Biochemist: The target is a colicin D immunity protein domain-containing protein from Actinomycetes.

Target sequence: MSVLERYRSLLCEEYGEELTTRIFDDPAFLNFVAEMHELEGGELDGVACEVAFHLVEHLDDNPGDSANDAYAELRRRLHPRGSA

Starting nanobody, numbered sequentially: EVQLVESGGGLVQAGGSLRLSCVASGITIEDENMAWYRQPPGNERDWVATIRKRRTLYADSVKGRFTVSRDNAKNTLYLQMNSLEPEDTATYYCWDFYDQIWGQGTLVTVSS

In silico complex, binder last:
């Protein structure tokens, strides 16, 4: 089982399937992970896990937010100067 | 300025244990999303473990053998490595997710 698949299972157990699925099945999720991997380097599955963890936790803490709100918040944190 | 400094690496025999430290300055590590990565010689950096406020996740290759913890009073992240194998040989880095800061790394060599 890949690290990402293990993360999905753990996040489902901790935060519930609905929140977890909202991130993992969002087509924008993998594109955002790829963006992060290009900028940060490192192992792709590890980057994906850290991003997924952050996004699902964000939705749990902010029940009115959408997945797009979570992406925007994380992008701002990770690229304060960095879109260039 | 945010800095992370790893230490505790060295040469150890297979089956042995080692504890790595990552001392942070310029940030408070309490509740930060932090991680350990490792880079085996000649290979890409590989994820080891991530710690958040209430949860820690581990790569399958280290689960049950490695434990991440933090000491907020010392502003230090730890990686306890038990049952070490030659495949664990790598430079180990701590990483602060939100500030995108890496430490300089500490080398762990596991000999058979």
């Amino acid at each position: 089982m890949s690290v990402l698949e293990r993360y999905r299972s753990l996040l489902c157990e901790e935060y519930g399937e609905e929140l977890t699925t909202r991130i993992f099945d969002d087509p924008a999720f993998l594109n955002f992970v790829a963006e992060m991997h290009e900028l940060e380097g490192g192992e792709l599955d590890g980057v994906a896990c850290e991003v997924a963890f952050h996004l699902v936790e964000h939705l749990d803490d902010n029940p009115g937010d959408s997945a797009n709100d979570a992406y925007a918040e994380l992008r701002r944190r990770l690229h304060p100067r960095g879109s260039a | 300025e945010v800095q992370l400094v790893e230490s505790g690496g060295g040469l150890v025999q297979a089956g042995g244990s080692l504890r790595l430290s990552c001392v942070a300055s310029g940030i408070t590590i309490e509740d930060e999303n932090m991680a350990w990565y490792r880079q085996p010689p000649g290979n890409e950096r590989d994820w080891v473990a991530t710690i958040r406020k209430r949860r820690t996740l581990y790569a399958d290759s280290v689960k049950g053998r490695f434990t991440v913890s933090r000491d907020n009073a010392k502003n230090t992240l730890y990686l306890q490595m038990n049952s070490l194998e030659p495949e664990d040989t790598a430079t180990y880095y701590c990483w602060d997710f939100y500030d995108q800061i890496w430490g300089q790394g500490t080398l762990v060599t596991v000999s058979s």

Structural biologist: All structures here are computed, so every effect on binding is a prediction rather than a measurement.

Biochemist: What happens with R52->N in the nanobody's CDR2 plus Y98->S in CDR3?

Structural biologist: This mutant scores below the starting design, which remains our template, the best so far. Neither docks convincingly, so contacts cannot explain the drop.

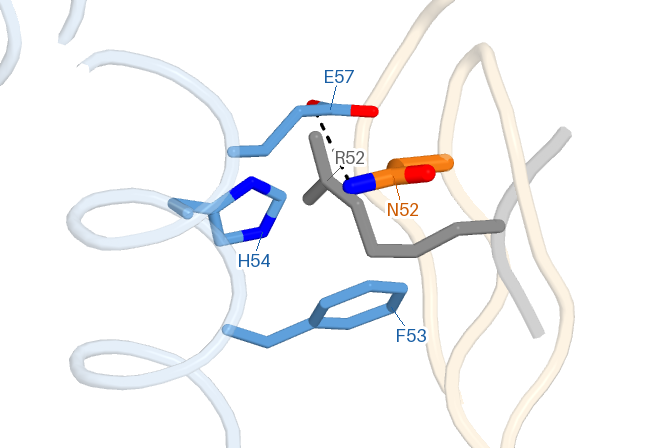
R52->N near target F53, H54 and E57, with the old side chain gray, the new one orange and target residues blue. The close-ups each come from a single predicted structure, whose polar contacts are dashed; a bond that most other predictions lack is treated as absent in the text.

Biochemist: And R52->D alone?

Structural biologist: It is predicted to bind worse. The swap reverses a charge, but with no reliable pose I cannot tie that to any contact.

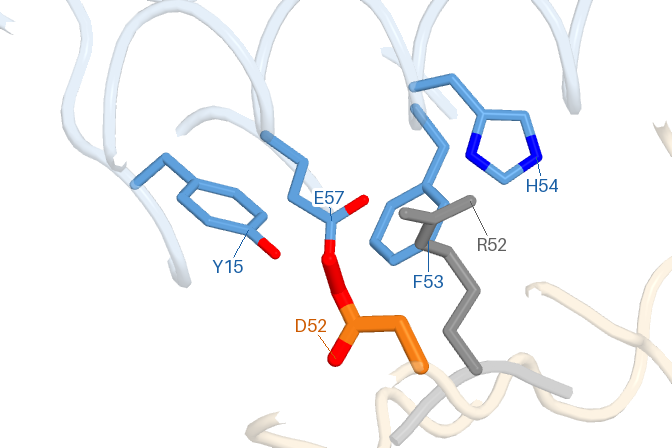
R52->D beside target Y15, F53, H54 and E57.

Biochemist: How about R52->H with Y98->I?

Structural biologist: The pair scores about level with the template and is not kept. A pose does emerge, with the histidine against target F53 and the isoleucine against target H54 and L78.

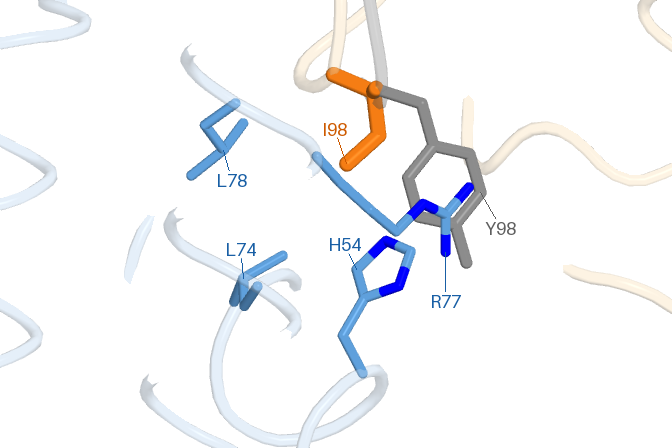
Y98->I with target H54, L74, R77 and L78.

Biochemist: What about W95->Y and F97->E in CDR3?

Structural biologist: Predicted binding is worse. One ring shrinks and another gives way to an acid, but the placement is too uncertain to say which matters.

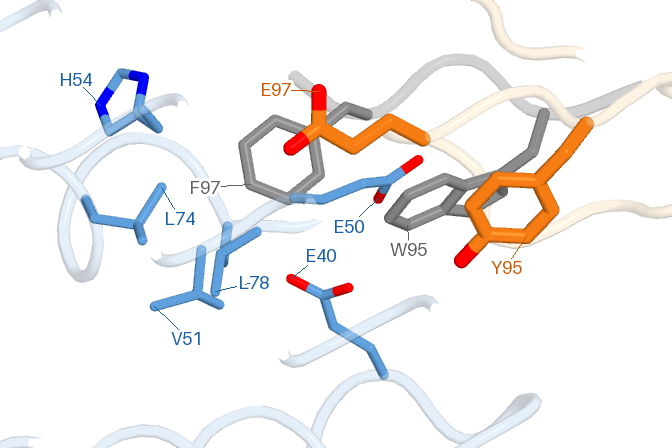
F97->E and W95->Y near target E40, E50, V51 and H54.

Biochemist: And F97->L?

Structural biologist: It scores above the template and replaces it. The nanobody now docks in a defined way, its leucine resting on target E50 and H54. A smaller, still hydrophobic side chain may fit this helix more easily.

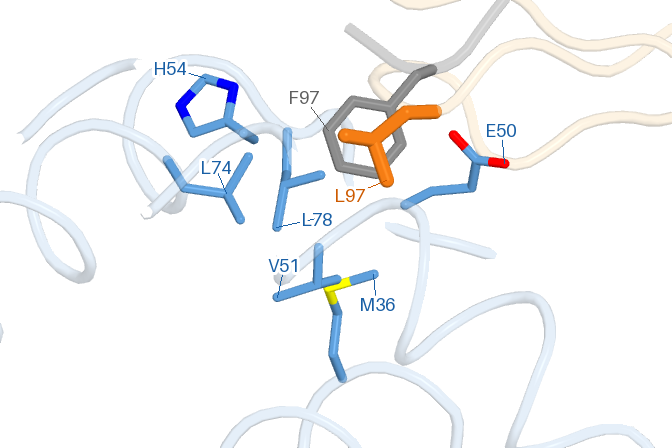
F97->L with target E50, V51, H54 and L74.

Biochemist: What does T50->P do in CDR2?

Structural biologist: That mutant is predicted to bind better and becomes the template. Threonine hydrogen-bonds to target Y7 and E50 and touches F53. Proline gives up those bonds and lies against Y7 and F53, so a rigid nonpolar ring may suit this aromatic patch. Elsewhere, binder N33 gains a hydrogen bond to target H54 and binder W47 one to the backbone of target V3, while binder R52 loses its salt bridge to target E57.

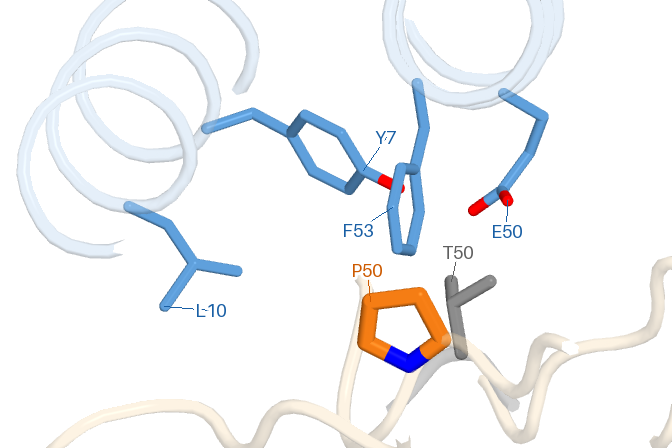
T50->P with target Y7, L10, E50 and F53.

Biochemist: What about R52->K?

Structural biologist: It scores below the template. Like arginine, lysine forms a salt bridge with target E50 and leans on F53 and E57, but it lacks the hydrogen bond to E50's backbone. Charge alone seems not to be enough.

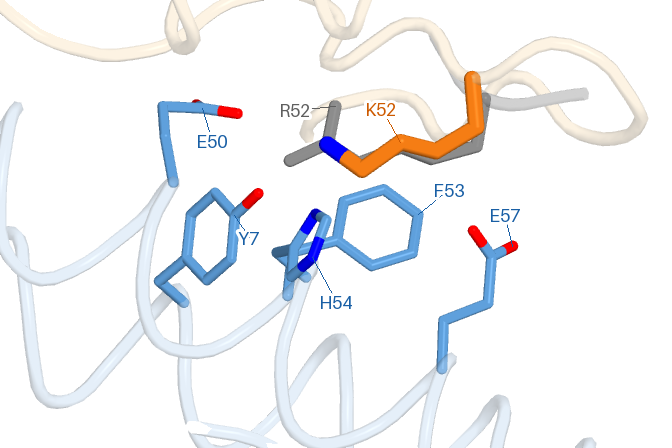
R52->K with target E50, F53, H54 and E57.

Biochemist: And D31->Y in CDR1?

Structural biologist: The prediction is for worse binding. Aspartate only grazes target R77, and tyrosine finds no lasting partner. A weak charge attraction may be lost, but the contacts explain little.

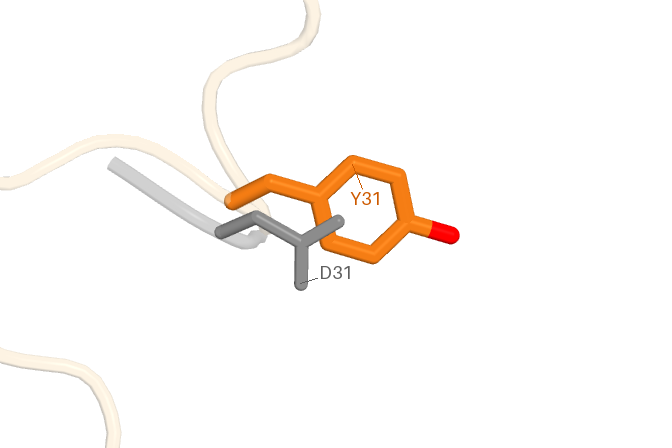
D31->Y, with no target residue near enough to draw.

Biochemist: How does L57->A fare in CDR2?

Structural biologist: It scores far below the template. Leucine nestles against target L10, E14 and F53, and with alanine there is no dependable pose. A methyl group is probably too small to cover this largely hydrophobic patch.

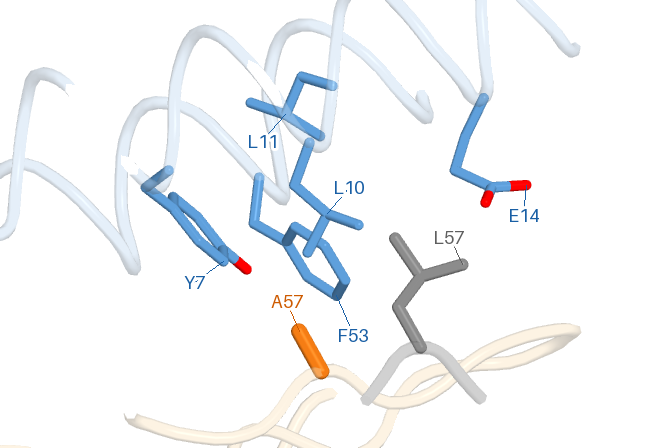
L57->A with target L10, L11, E14 and F53.

Biochemist: What if R52->L comes with R54->A?

Structural biologist: The mutant is predicted to bind much worse. In the template, binder R52 makes a salt bridge to target E50, and binder R54 another to target D61. Both charges go, and so does convincing docking. Neutralizing the loop may hurt on this acidic surface, though I cannot separate the swaps.

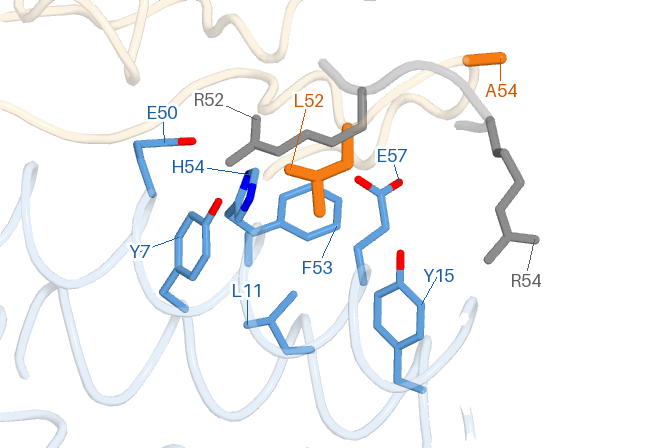
R52->L and R54->A overlaid on the earlier design's pose, near target E50, F53 and E57.

Biochemist: And A35->K in CDR1 with Y98->V?

Structural biologist: Together they score far below the template. Alanine just brushes target E50, while tyrosine lies against target H54, L74 and R77 and shares a backbone hydrogen bond with H79. The mutant has no settled pose. Lysine may crowd the interface, or valine may cover too little.

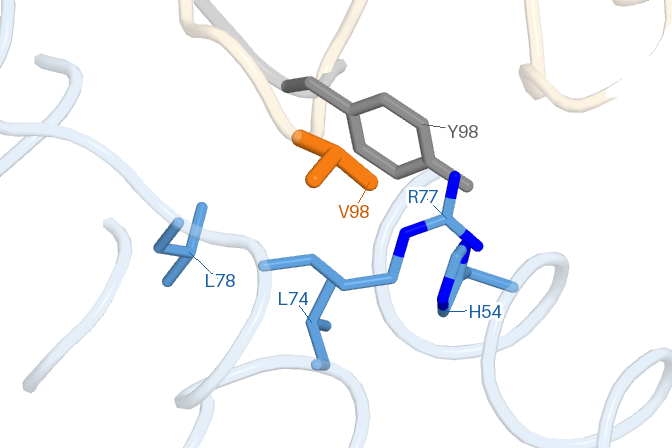
Y98->V with target H54, L74, R77 and L78.

Biochemist: What about D99->A and Q100->L in CDR3?

Structural biologist: This one is predicted to bind better, and both swaps enter the template. Aspartate's hydrogen bond to target H79 gives way to one from alanine's backbone to target R81. Glutamine touches target M36 and E40 and bonds to H79's backbone, whereas leucine meets L39, E40 and L78. Binder I27 and E32 now engage target H79. Added hydrophobic contact may help, but neither swap is tested alone.

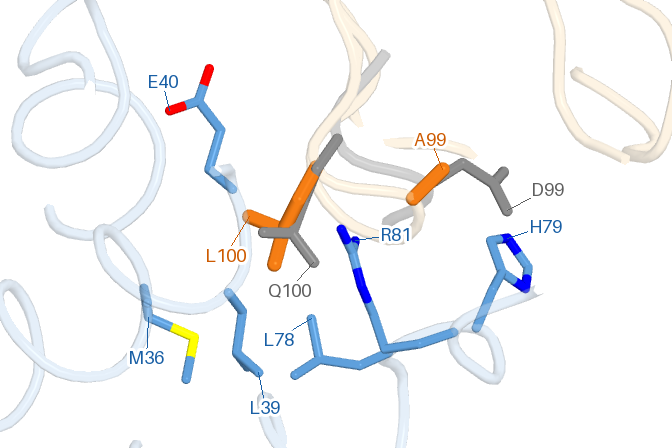
Q100->L and D99->A with target L39, E40, L78, H79 and R81.

Biochemist: And A35->S with L100->F?

Structural biologist: They score below the template. Serine hydrogen-bonds to target E50, which alanine simply touches. Phenylalanine reaches target M36 and V47 but leaves L39. Binder framework contacts with target V3 and G46 are lost, so the larger side chains may nudge the nanobody out of place.

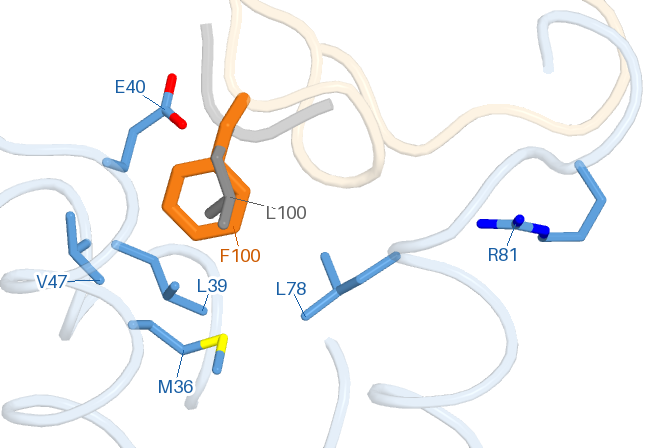
L100->F with target M36, L39, E40, V47 and L78.

Biochemist: How about R52->I plus L57->I?

Structural biologist: Predicted binding is far worse, and the docking becomes uncertain. Isoleucine cannot reproduce arginine's bonds to target E50, and at binder position 57 its branching near the backbone may fit target L10 and F53 poorly. Either could be responsible.

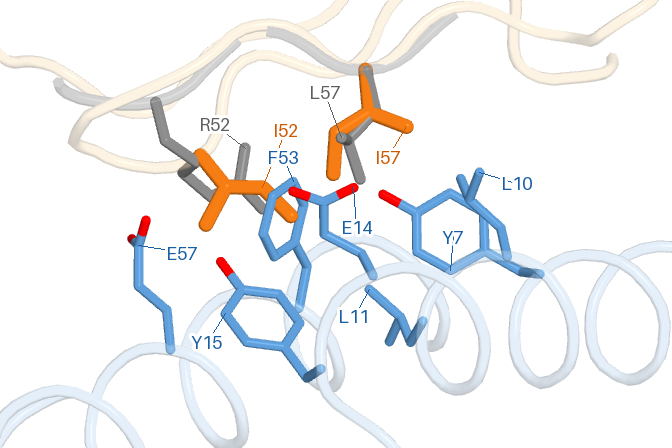
R52->I and L57->I overlaid on the earlier design's pose, near target L10, E14, F53 and E57.

Biochemist: What about I27->F in CDR1 with L57->G?

Structural biologist: The mutant scores far below the template. Phenylalanine keeps isoleucine's contact with target H79, but glycine holds none of leucine's with L10, E14 and F53. Given the alanine result, losing leucine is the likelier cause.

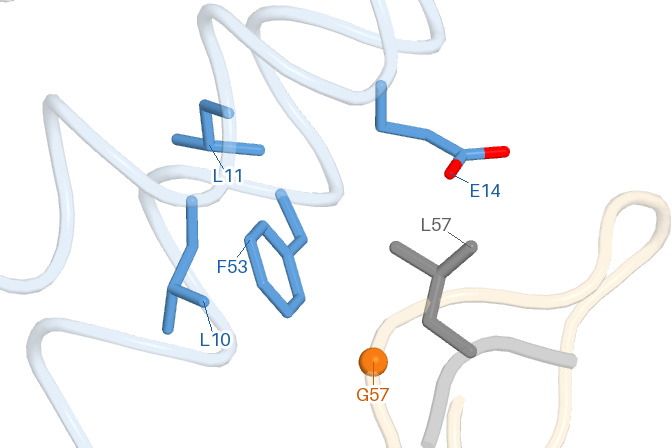
L57->G with target L10, L11, E14 and F53.

Biochemist: And N33->L in CDR1 with R52->H?

Structural biologist: It is predicted to bind better and takes over as the template. Leucine trades asparagine's hydrogen bond to target H54 for packing across E50, F53 and H54. Histidine gives up arginine's bonds to target E50, stays against F53 and E57, and hydrogen-bonds to E57. Binder K53 replaces R54 as the partner of target D61, and binder R55 gains bonds to target Y15 and E57. The swaps may complement each other around target F53, but neither can claim the gain alone.

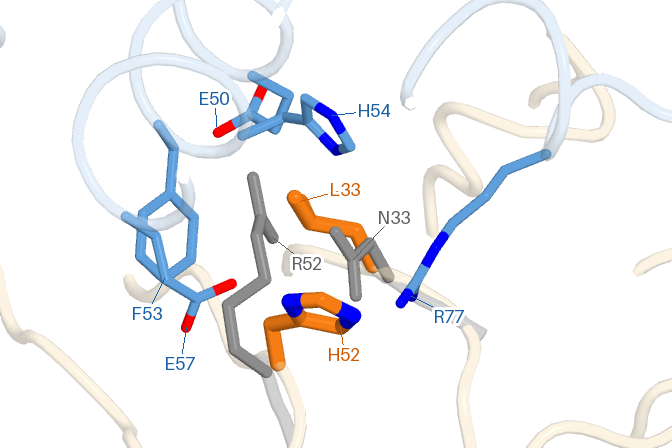
R52->H and N33->L with target E50, F53, H54 and E57.

Biochemist: What do R55->Y in CDR2 and L97->R do?

Structural biologist: They score far below the template, with no trustworthy pose. Tyrosine cannot make binder R55's salt bridges to target E14 and E57, and the new arginine puts a charge where leucine sits against target E50 and V51. Both changes could be costly.

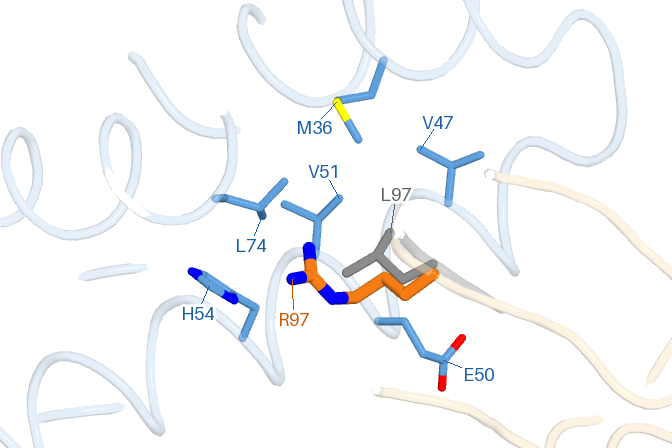
L97->R overlaid on the earlier design's pose, near target V47, E50, V51 and H54.

Biochemist: And L57->G with L100->W?

Structural biologist: This mutant is predicted to bind much worse. Glycine merely skims target L10 and loses E14 and F53. Tryptophan keeps target M36 and E40 but exchanges L39 for V47. The emptied patch at binder position 57 probably matters, which obscures tryptophan's own effect.

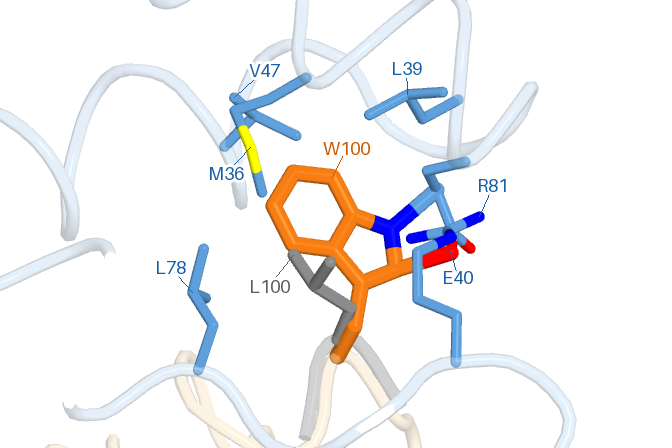
L100->W with target M36, L39, E40 and V47.

Biochemist: Which design is best overall?

Structural biologist: The one carrying N33->L, T50->P, R52->H, F97->L, D99->A and Q100->L. It scores far above the start and has a confidently modelled interface.

Final nanobody: EVQLVESGGGLVQAGGSLRLSCVASGITIEDELMAWYRQPPGNERDWVAPIHKRRTLYADSVKGRFTVSRDNAKNTLYLQMNSLEPEDTATYYCWDLYALIWGQGTLVTVSS

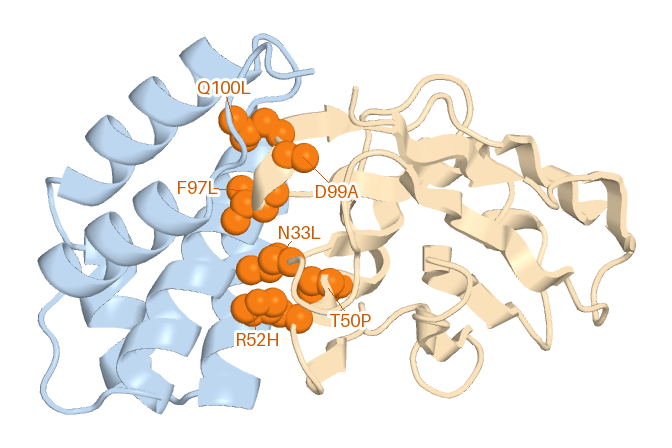
The final complex, with the target pale blue, the binder pale orange and changed side chains as orange spheres.

Biochemist: So what does this target want from a binder?

Structural biologist: The predictions favor nonpolar cover over target Y7, L10 and F53, supplied by binder L33, W47, P50 and L57. In CDR3 they favor leucine at 97 against target E50 and V51, and, alongside alanine at 99, leucine at 100 against target M36 and L39. Binder Y98 lies on target H54 and R77. Swaps at 50, 57 and 97 give the clearest evidence, having been made singly.

The target's acids take polar partners: binder H52 meets E57, K53 meets D61, R55 meets E14 and E57, and both Y37 and W95 hydrogen-bond to E50.

Above all, the predictions argue against shrinking binder L57, and also against aspartate or lysine at 52. On the weaker evidence of paired swaps, they disfavor aliphatic residues at 52, losing R55, a charge at 97, and bulkier side chains at 35 or 100.